The starting design is a 64-residue minibinder with two helices joined by a loop, set against a DUF3558 family protein from Rhodococcus.

Target: MLRRPRGVRSTTRSRGEPPRPVPPPLFDPCTLPDEALHAIGVDPATESPDFMGVQSEGWEVCGWEADWFYVTVFTSDVTVEEFRTRPRTTDFRPVEVGNREAWTFRSTADSQRGLCDLVYPSSQGTVLIRAGAQGTELMSKDGMREDPCVIAVRAATTLDPYVPE

Starting design: NPILLRTIETLRRFLRFFEGELDMLKDFVATSGTVSDEANAEVRKYERQLKEGRDFLAELEAMA

This is the structural model for those sequences.
């Protein structure tokens, strides 16, 4: 069975120009193993290779759901500095994930603080891990629901052994 | 009516959450190297759904 590389059709240059190096493939987060997904509390059977039904060229995306939260992992060529400097990025803070320096941040557009992103560079693209509450599940009256940033850090730490250096 | 008030509050929370998700989707699409017609159509679909939800919320609030 012959499998075509993802980028070959769209990056082929016309005759008469020198060949450009083909960029290395981005890490595909849908390859993360079921045991790691169970360990972060999501259901591998809910796996979806998109975010809100959308895939974008230049990104690899995979998402999974739990009872009240979801985790989506993205890889791309967007740099950590680019994420840090976007106008809506706020609360950009360093954290450690295994031996990696990483950062958590939120968006000023997220008035409910129901989402948290964790980002770090890798040899196969910048990795961004989003944890989010579903619907009205973020908070109970007692505040018993977990902070999405805590979920994002735990997810990143658990997944770290499976993500390229 | 306590059922109506609870329904209103639930819808408010959902719409605010959905706004946040839609804003991230727009950022995800905008940072793509090539933006597809399919991706733009999904964004427009969600924008219509958000507007419809806000309109419905306003109707419910007027009944309270």
């Amino acid at each position: 069975m012959l499998r075509r590389p993802r980028g070959v059709r769209s990056t082929t240059r016309s005759r008469g120009e020198p060949p450009r190096p083909v960029p290395p493939p981005l890490f595909d987060p849908c390859t993360l193993p079921d045991e790691a997904l169970h360990a972060i509390g999501v259901d591998p059977a809910t796996e979806s290779p998109d975010f809100m039904g959308v895939q974008s060229e230049g990104w690899e995306v995979c998402g999974w759901e739990a009872d009240w939260f979801y985790v989506t992992v993205f890889t791309s060529d967007v740099t950590v500095e680019e994420f840090r400097t976007r106008p809506r990025t706020t609360d950009f803070r360093p954290v450690e994930v295994g031996n990696r320096e990483a950062w958590t941040f939120r968006s000023t557009a997220d008035s409910q603080r129901g989402l948290c992103d964790l980002v770090y560079p890798s040899s196969q693209g910048t990795v961004l891990i989003r944890a989010g509450a579903q619907g009205t599940e973020l908070m109970s009256k007692d505040g018993m629901r977990e902070d999405p940033c805590v979920i994002a850090v735990r997810a990143a730490t658990t997944l770290d052994p499976y993500v390229p250096e | 009516n306590p059922i109506l008030l609870r329904t209103i509050e639930t819808l408010r929370r959902f719409l605010r959450f959905f706004e946040g998700e839609l804003d991230m989707l727009k950022d995800f699409v905008a940072t793509s190297g090539t933006v597809s017609d399919e991706a733009n159509a999904e964004v427009r679909k969600y924008e219509r759904q958000l507007k419809e939800g806000r309109d419905f919320l306003a109707e419910l609030e007027a009944m309270a």

Helix 1 makes most of the contacts. Binder M24, L25 and F28 cover a largely hydrophobic patch including target F51, V54, W59 and F74, while binder D23 and D27 pair with target R88 and R86. The loop reaches target E57, and helix 2 touches target M52 and V54. All structures and binding effects here are computed, not measured.

Each variant is built on and compared with the reference, the best design so far. Its mutations carry forward only if it becomes the reference.

## Variant 1

In helix 1, R16 touches target Q112, E21 hydrogen-bonds to target Y70, and M24 meets target F51 and R130. What do R16S, E21F and M24I do together?

Prediction: Computed binding goes down. The variant has no reliable placement on the target, so contacts cannot explain the loss, and no single mutation can be blamed.

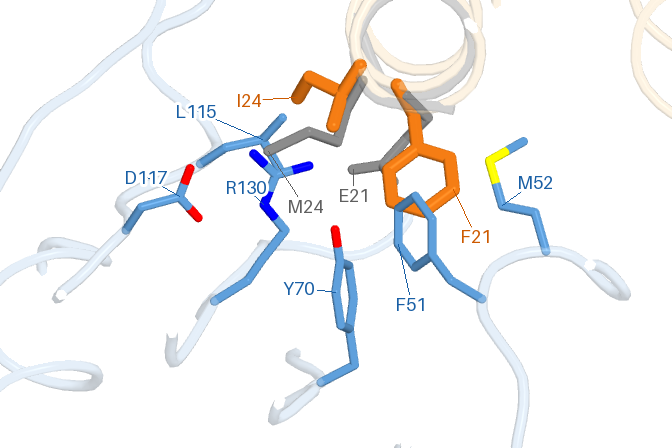
E21F and M24I are overlaid on the earlier pose near target F51, Y70 and R130, with old side chains gray, new ones orange and target residues blue. The close-ups each come from a single predicted structure, whose polar contacts are dashed; some don't hold up in repeat predictions, and the text doesn't count them.

## Variant 2

What happens when R16D reverses the charge beside target Q112?

Prediction: This is a far better predicted binder and becomes the reference. D16 hydrogen-bonds to target S111, and binder E19 gains a salt bridge with target R88. A short acid probably suits this loop and the nearby target arginine better than a long cation.

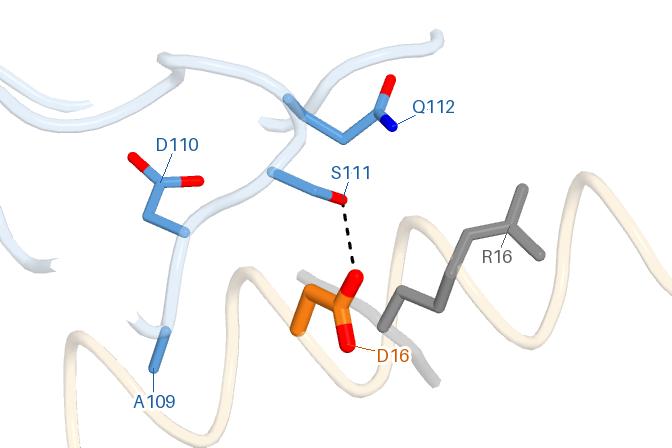
R16D beside target S111 and Q112.

## Variant 3

Binder R13, in helix 1, hydrogen-bonds to target Q112. How does R13A fare?

Prediction: The calculation favors it, and it is carried forward. A13 still touches Q112 without the hydrogen bond. The contacts do not clearly explain the gain, though pinning down a flexible arginine may cost more than it returns.

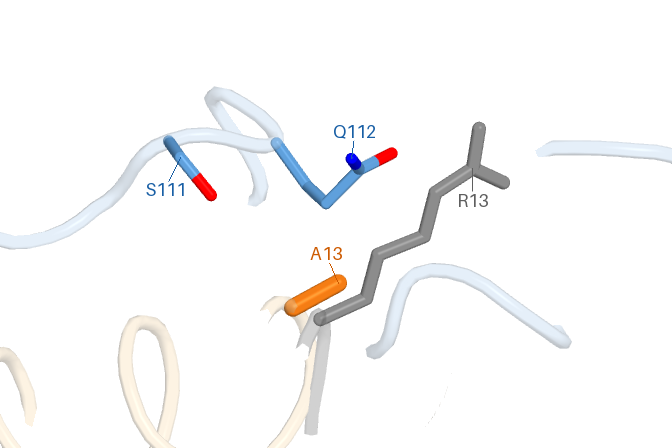
R13A near target S111 and Q112.

## Variant 4

Binder E19 forms a salt bridge with target R88 and rests against A109. What does E19S do?

Prediction: It is predicted to destabilize the complex. Serine only grazes A109 and cannot replace the charge pair, which likely accounts for the loss.

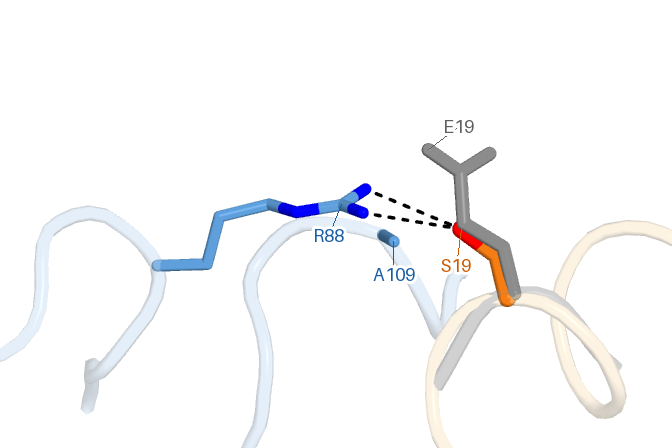
E19S with target R88 and A109.

## Variant 5

Further along helix 1, D27 forms a salt bridge with target R86. What follows from D27F?

Prediction: Computed binding goes up, and F27 joins the reference. The ring lies against target W59, V78, F83 and R86, while binder D23 switches its salt bridge from target R88 to R86. The gain plausibly comes from covering nonpolar surface while R86 keeps an acidic partner.

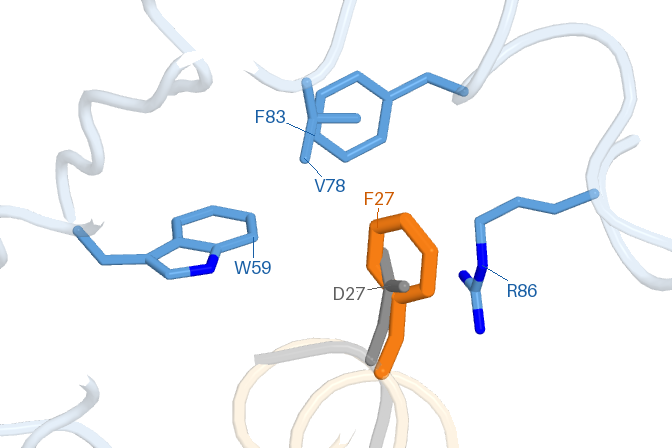
D27F among target W59, V78, F83 and R86.

## Variant 6

Binder F28 nestles among target F51, V54, Q55, S56, W59, V61 and F74. What is the effect of F28W?

Prediction: The variant is expected to be a much weaker binder. Of those partners, tryptophan keeps only W59, suggesting that its double ring is too large for the pocket.

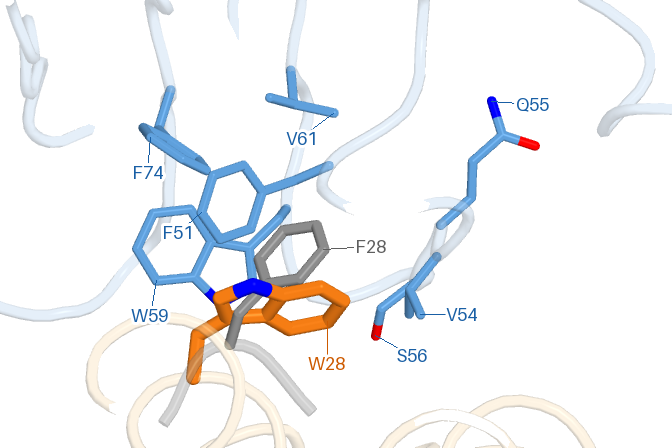
F28W amid target F51, W59, V61 and F74.

## Variant 7

At the end of helix 1, T31 hydrogen-bonds to target W59. How does T31M compare?

Prediction: Computed binding is about unchanged. Methionine leans on target W59 and V78, perhaps an even trade of a polar contact for nonpolar ones.

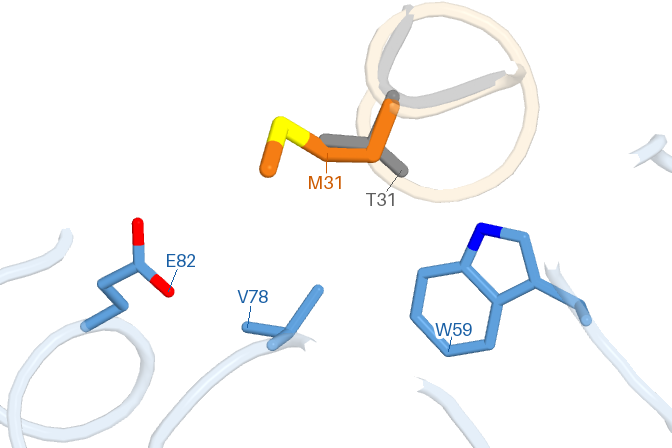
T31M near target W59 and V78.

## Variant 8

Binder E21 touches target M52 and L115 and hydrogen-bonds to Y70. What does E21F do alone?

Prediction: It gives a poorer predicted binder. The ring keeps those neighbors and adds target F51, but cannot make the hydrogen bond. That polar link seems worth more than extra hydrophobic contact.

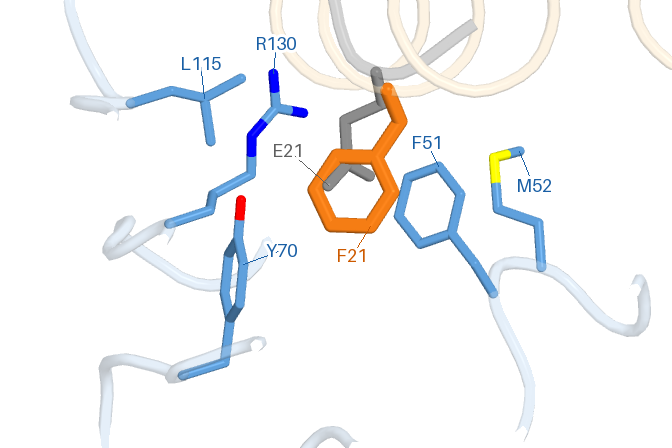
E21F with target F51, M52, Y70 and L115.

## Variant 9

Within helix 1, L25 lies against target F51, M52 and V54. What comes of L25P?

Prediction: The calculation has no clear preference. Proline keeps the same partners, although binder F28 loses its backbone hydrogen bond to target S56. Proline usually strains a helix, so this tolerance deserves caution.

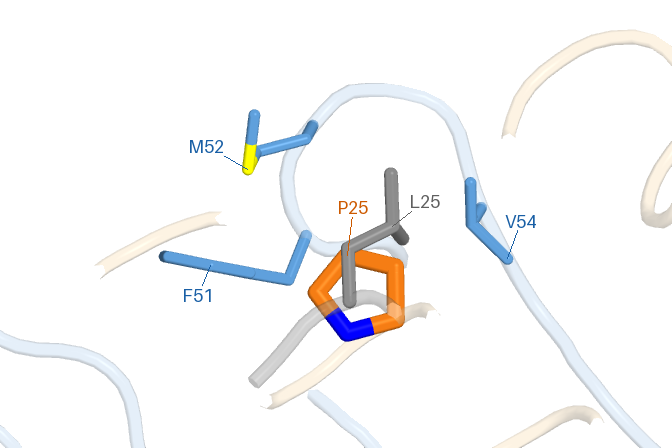
L25P beside target F51, M52 and V54.

## Variant 10

In the binder's loop, G33 shares a backbone hydrogen bond with target E57. What does G33Q change?

Prediction: Computed binding holds level. The backbone bond survives and glutamine touches target E57 and G58, but binder T34 loses its hydrogen bond to E57, possibly offsetting this.

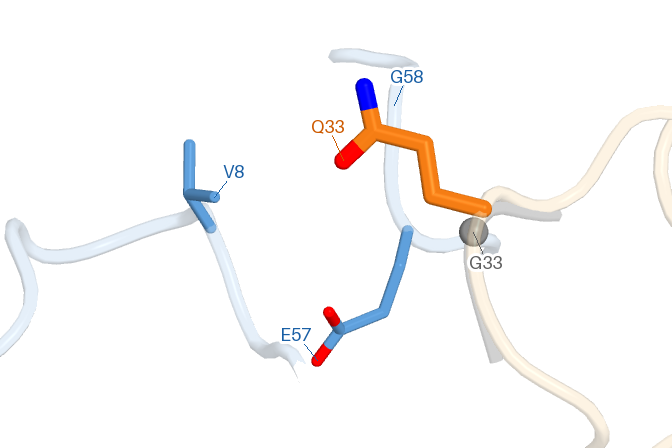
G33Q near target E57 and G58.

## Variant 11

Next in the loop, T34 touches and hydrogen-bonds to target E57. How does T34H fare?

Prediction: It is a comparable predicted binder. H34 bonds to E57 through its backbone, so the threonine side chain appears dispensable.

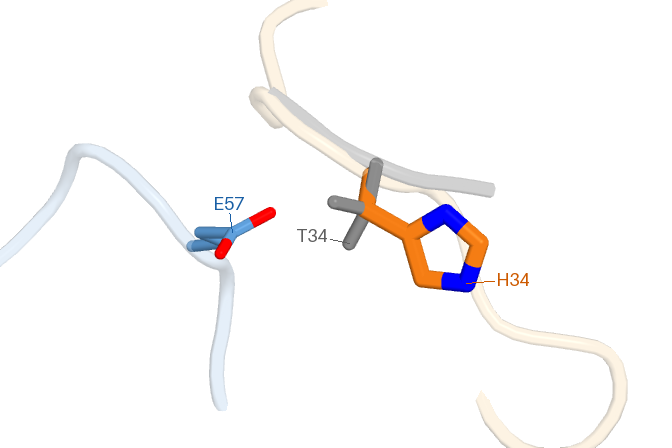
T34H next to target E57.

## Variant 12

Binder D23 holds target R86 through a salt bridge and a backbone hydrogen bond. What happens with D23R?

Prediction: It is strongly disfavored by the calculation. The binder shifts, and R23 ends up against target R88 and A109. Losing the charge pair and bringing positive charges together probably both contribute.

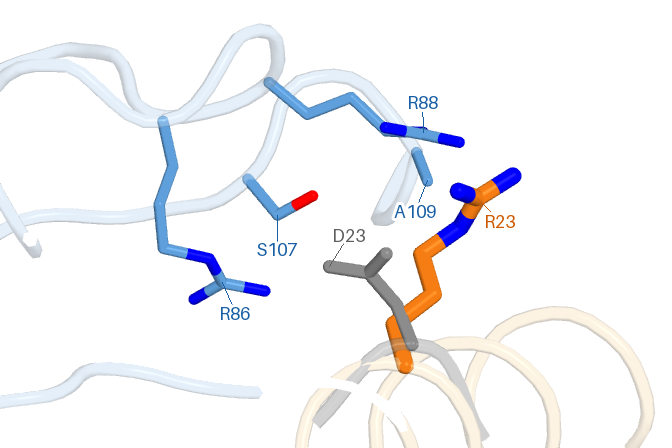
D23R near target R86, R88 and A109.

## Variant 13

Binder E21 bonds to target Y70, F28 fills its pocket, and loop residue S32 bonds to the backbone of target E57. What do E21G, F28L and S32E do together?

Prediction: Computed binding drops sharply. G21 makes hardly any contact, L28 retains only target W59 and F74, and E32 bonds to target S56 instead. Thinning two helix contacts at once may be responsible, but the effects cannot be separated.

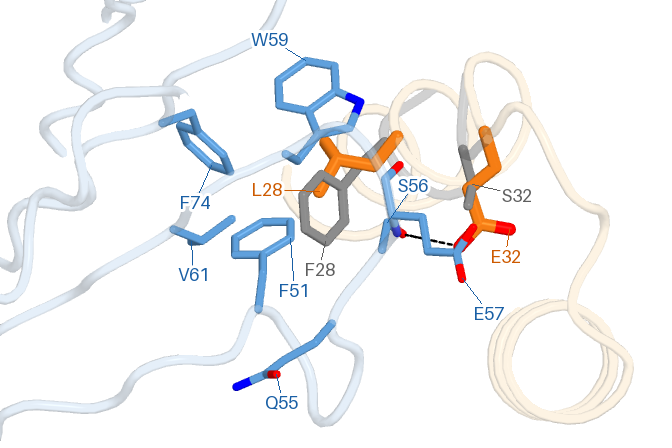
F28L and S32E with target S56, E57, W59 and F74.

## Variant 14

Binder F28 occupies the pocket, T34 meets target E57, and D55 in helix 2 has no lasting target contact. How do F28Y, T34S and D55E compare?

Prediction: The complex is predicted to be about as stable. Y28 keeps most pocket contacts and hydrogen-bonds to the backbone of target V54 and S56. S34 still bonds to E57, and E55 stays uninvolved. The pocket apparently accommodates a single ring with a hydroxyl.

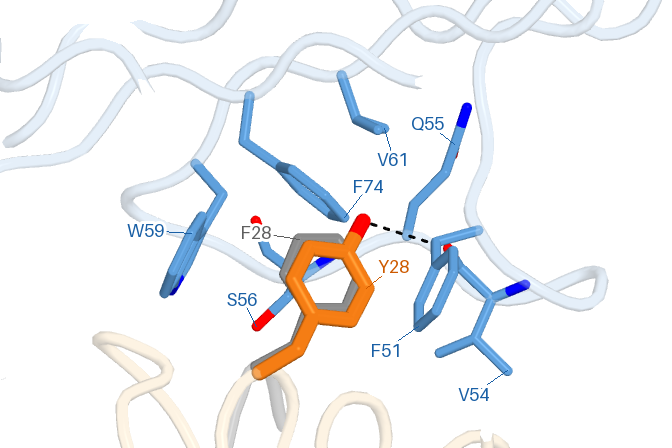
F28Y among target V54, S56, W59 and F74.

## Variant 15

Binder F17 sits on target G114, L115 and G132 to Q134, G20 skims target A109, and G33 bonds to target E57. What results from F17M, G20A and G33Y?

Prediction: The variant is expected to be a stronger binder, and all three mutations enter the reference. M17 exchanges target Q134 for Y70 and L138, while A20 remains in only light contact. Y33 lies along target P21 to P24 and hydrogen-bonds to target R20 and D77. Binder R6 and T10 also reach target M139. The wider footprint may help, though no mutation can be credited alone.

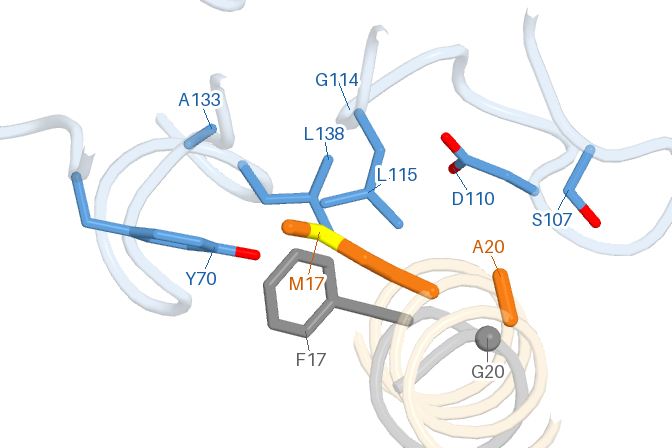
F17M and G20A near target Y70, L115, A133 and L138.

## Variant 16

What happens when T34V removes the loop hydroxyl that bonds to target E57?

Prediction: Computed binding stays much the same. Valine still touches E57, again suggesting that this side-chain hydrogen bond matters little.

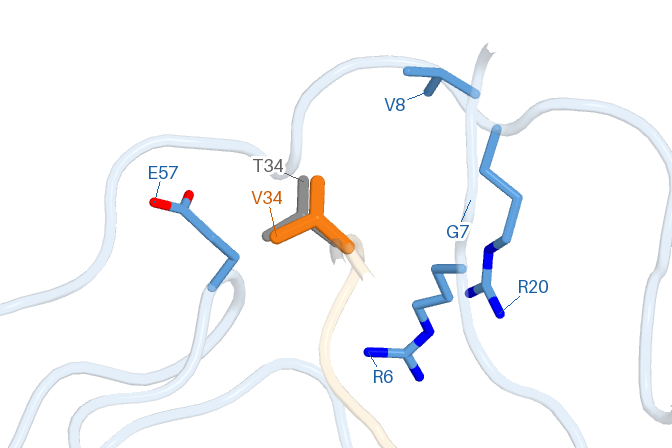
T34V near target V8, R20 and E57.

## Variant 17

Binder T10 touches target M139, while F27 and F28 both meet target W59 and their respective nonpolar patches. What do T10L, F27Y and F28L do?

Prediction: The set is neither favored nor disfavored. L10 and Y27 keep the old partners, and L28 holds target F51, S56, W59 and F74. Leucine can evidently serve in this setting, so it may not explain variant 13 by itself.

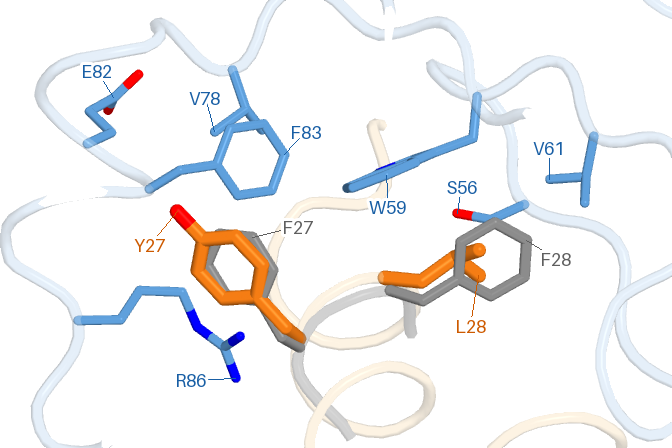
F27Y and F28L with target S56, W59, F83 and R86.

## Variant 18

In helix 1, F18 only brushes target M52. What is the effect of F18S?

Prediction: Expected binding is similar. Serine makes no persistent target contact, and the ring probably adds little to the interface.

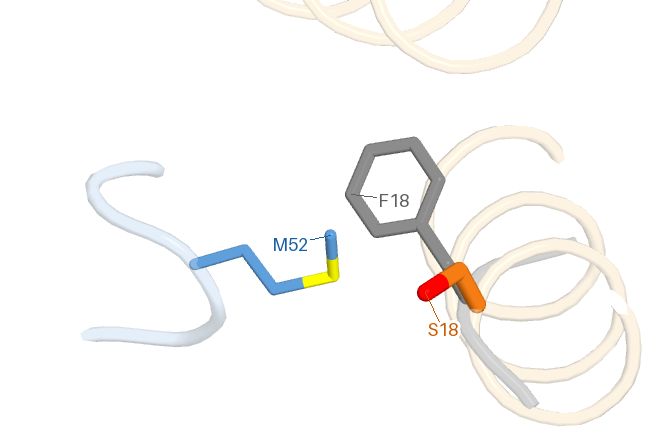
F18S near target M52.

## Variant 19

Binder Y33 spans target P21 to P24 and bonds to target R20, E57 and D77. How does Y33K fare?

Prediction: Computed binding is essentially unchanged. Lysine keeps the backbone bond to E57 and touches target G58 but gives up the other partners. The tyrosine's contacts therefore seem unnecessary for the gain in variant 15.

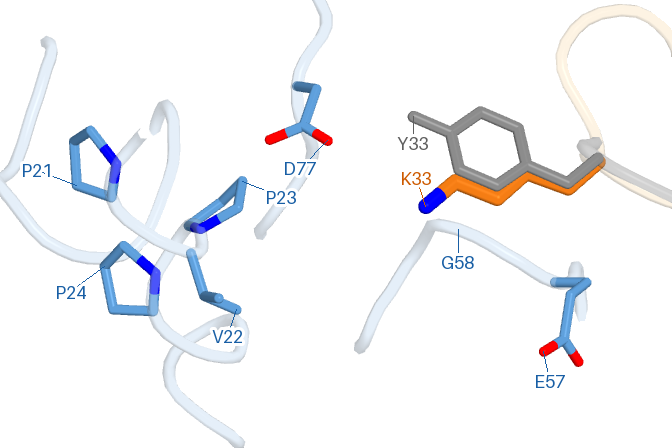
Y33K with target P21 to P24, E57 and D77.

## The overall result

The best design is variant 15, a far better predicted binder than the start. It carries R13A, R16D, F17M, G20A, D27F and G33Y.

Final design: NPILLRTIETLRAFLDMFEAELDMLKFFVATSYTVSDEANAEVRKYERQLKEGRDFLAELEAMA

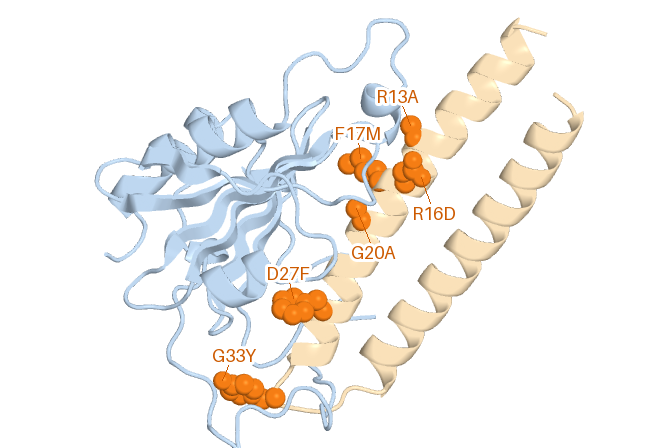
The final complex, with the target pale blue, the binder pale orange and side chains that differ from the start as orange spheres.

The predictions favor a binder whose first helix combines a hydrophobic center with well-placed acids. Binder M24, L25, F27 and F28 cover the surface around target F51, W59 and F74, and M17 sits by target L115 and L138. Position 27 favors an aromatic ring over aspartate. Position 28 suits phenylalanine, with tyrosine or leucine tolerated in some combinations. Acids are favored at binder positions 16, 19, 21 and 23, facing target S111, R88, Y70 and R86 respectively, and alanine is preferred to arginine at 13.

Binder positions 18, 31, 33 and 34 accept the substitutions tried with little computed change. The predictions argue most strongly against tryptophan at 28 and arginine at 16 or 23, and also against giving up the polar contacts of E19 and E21.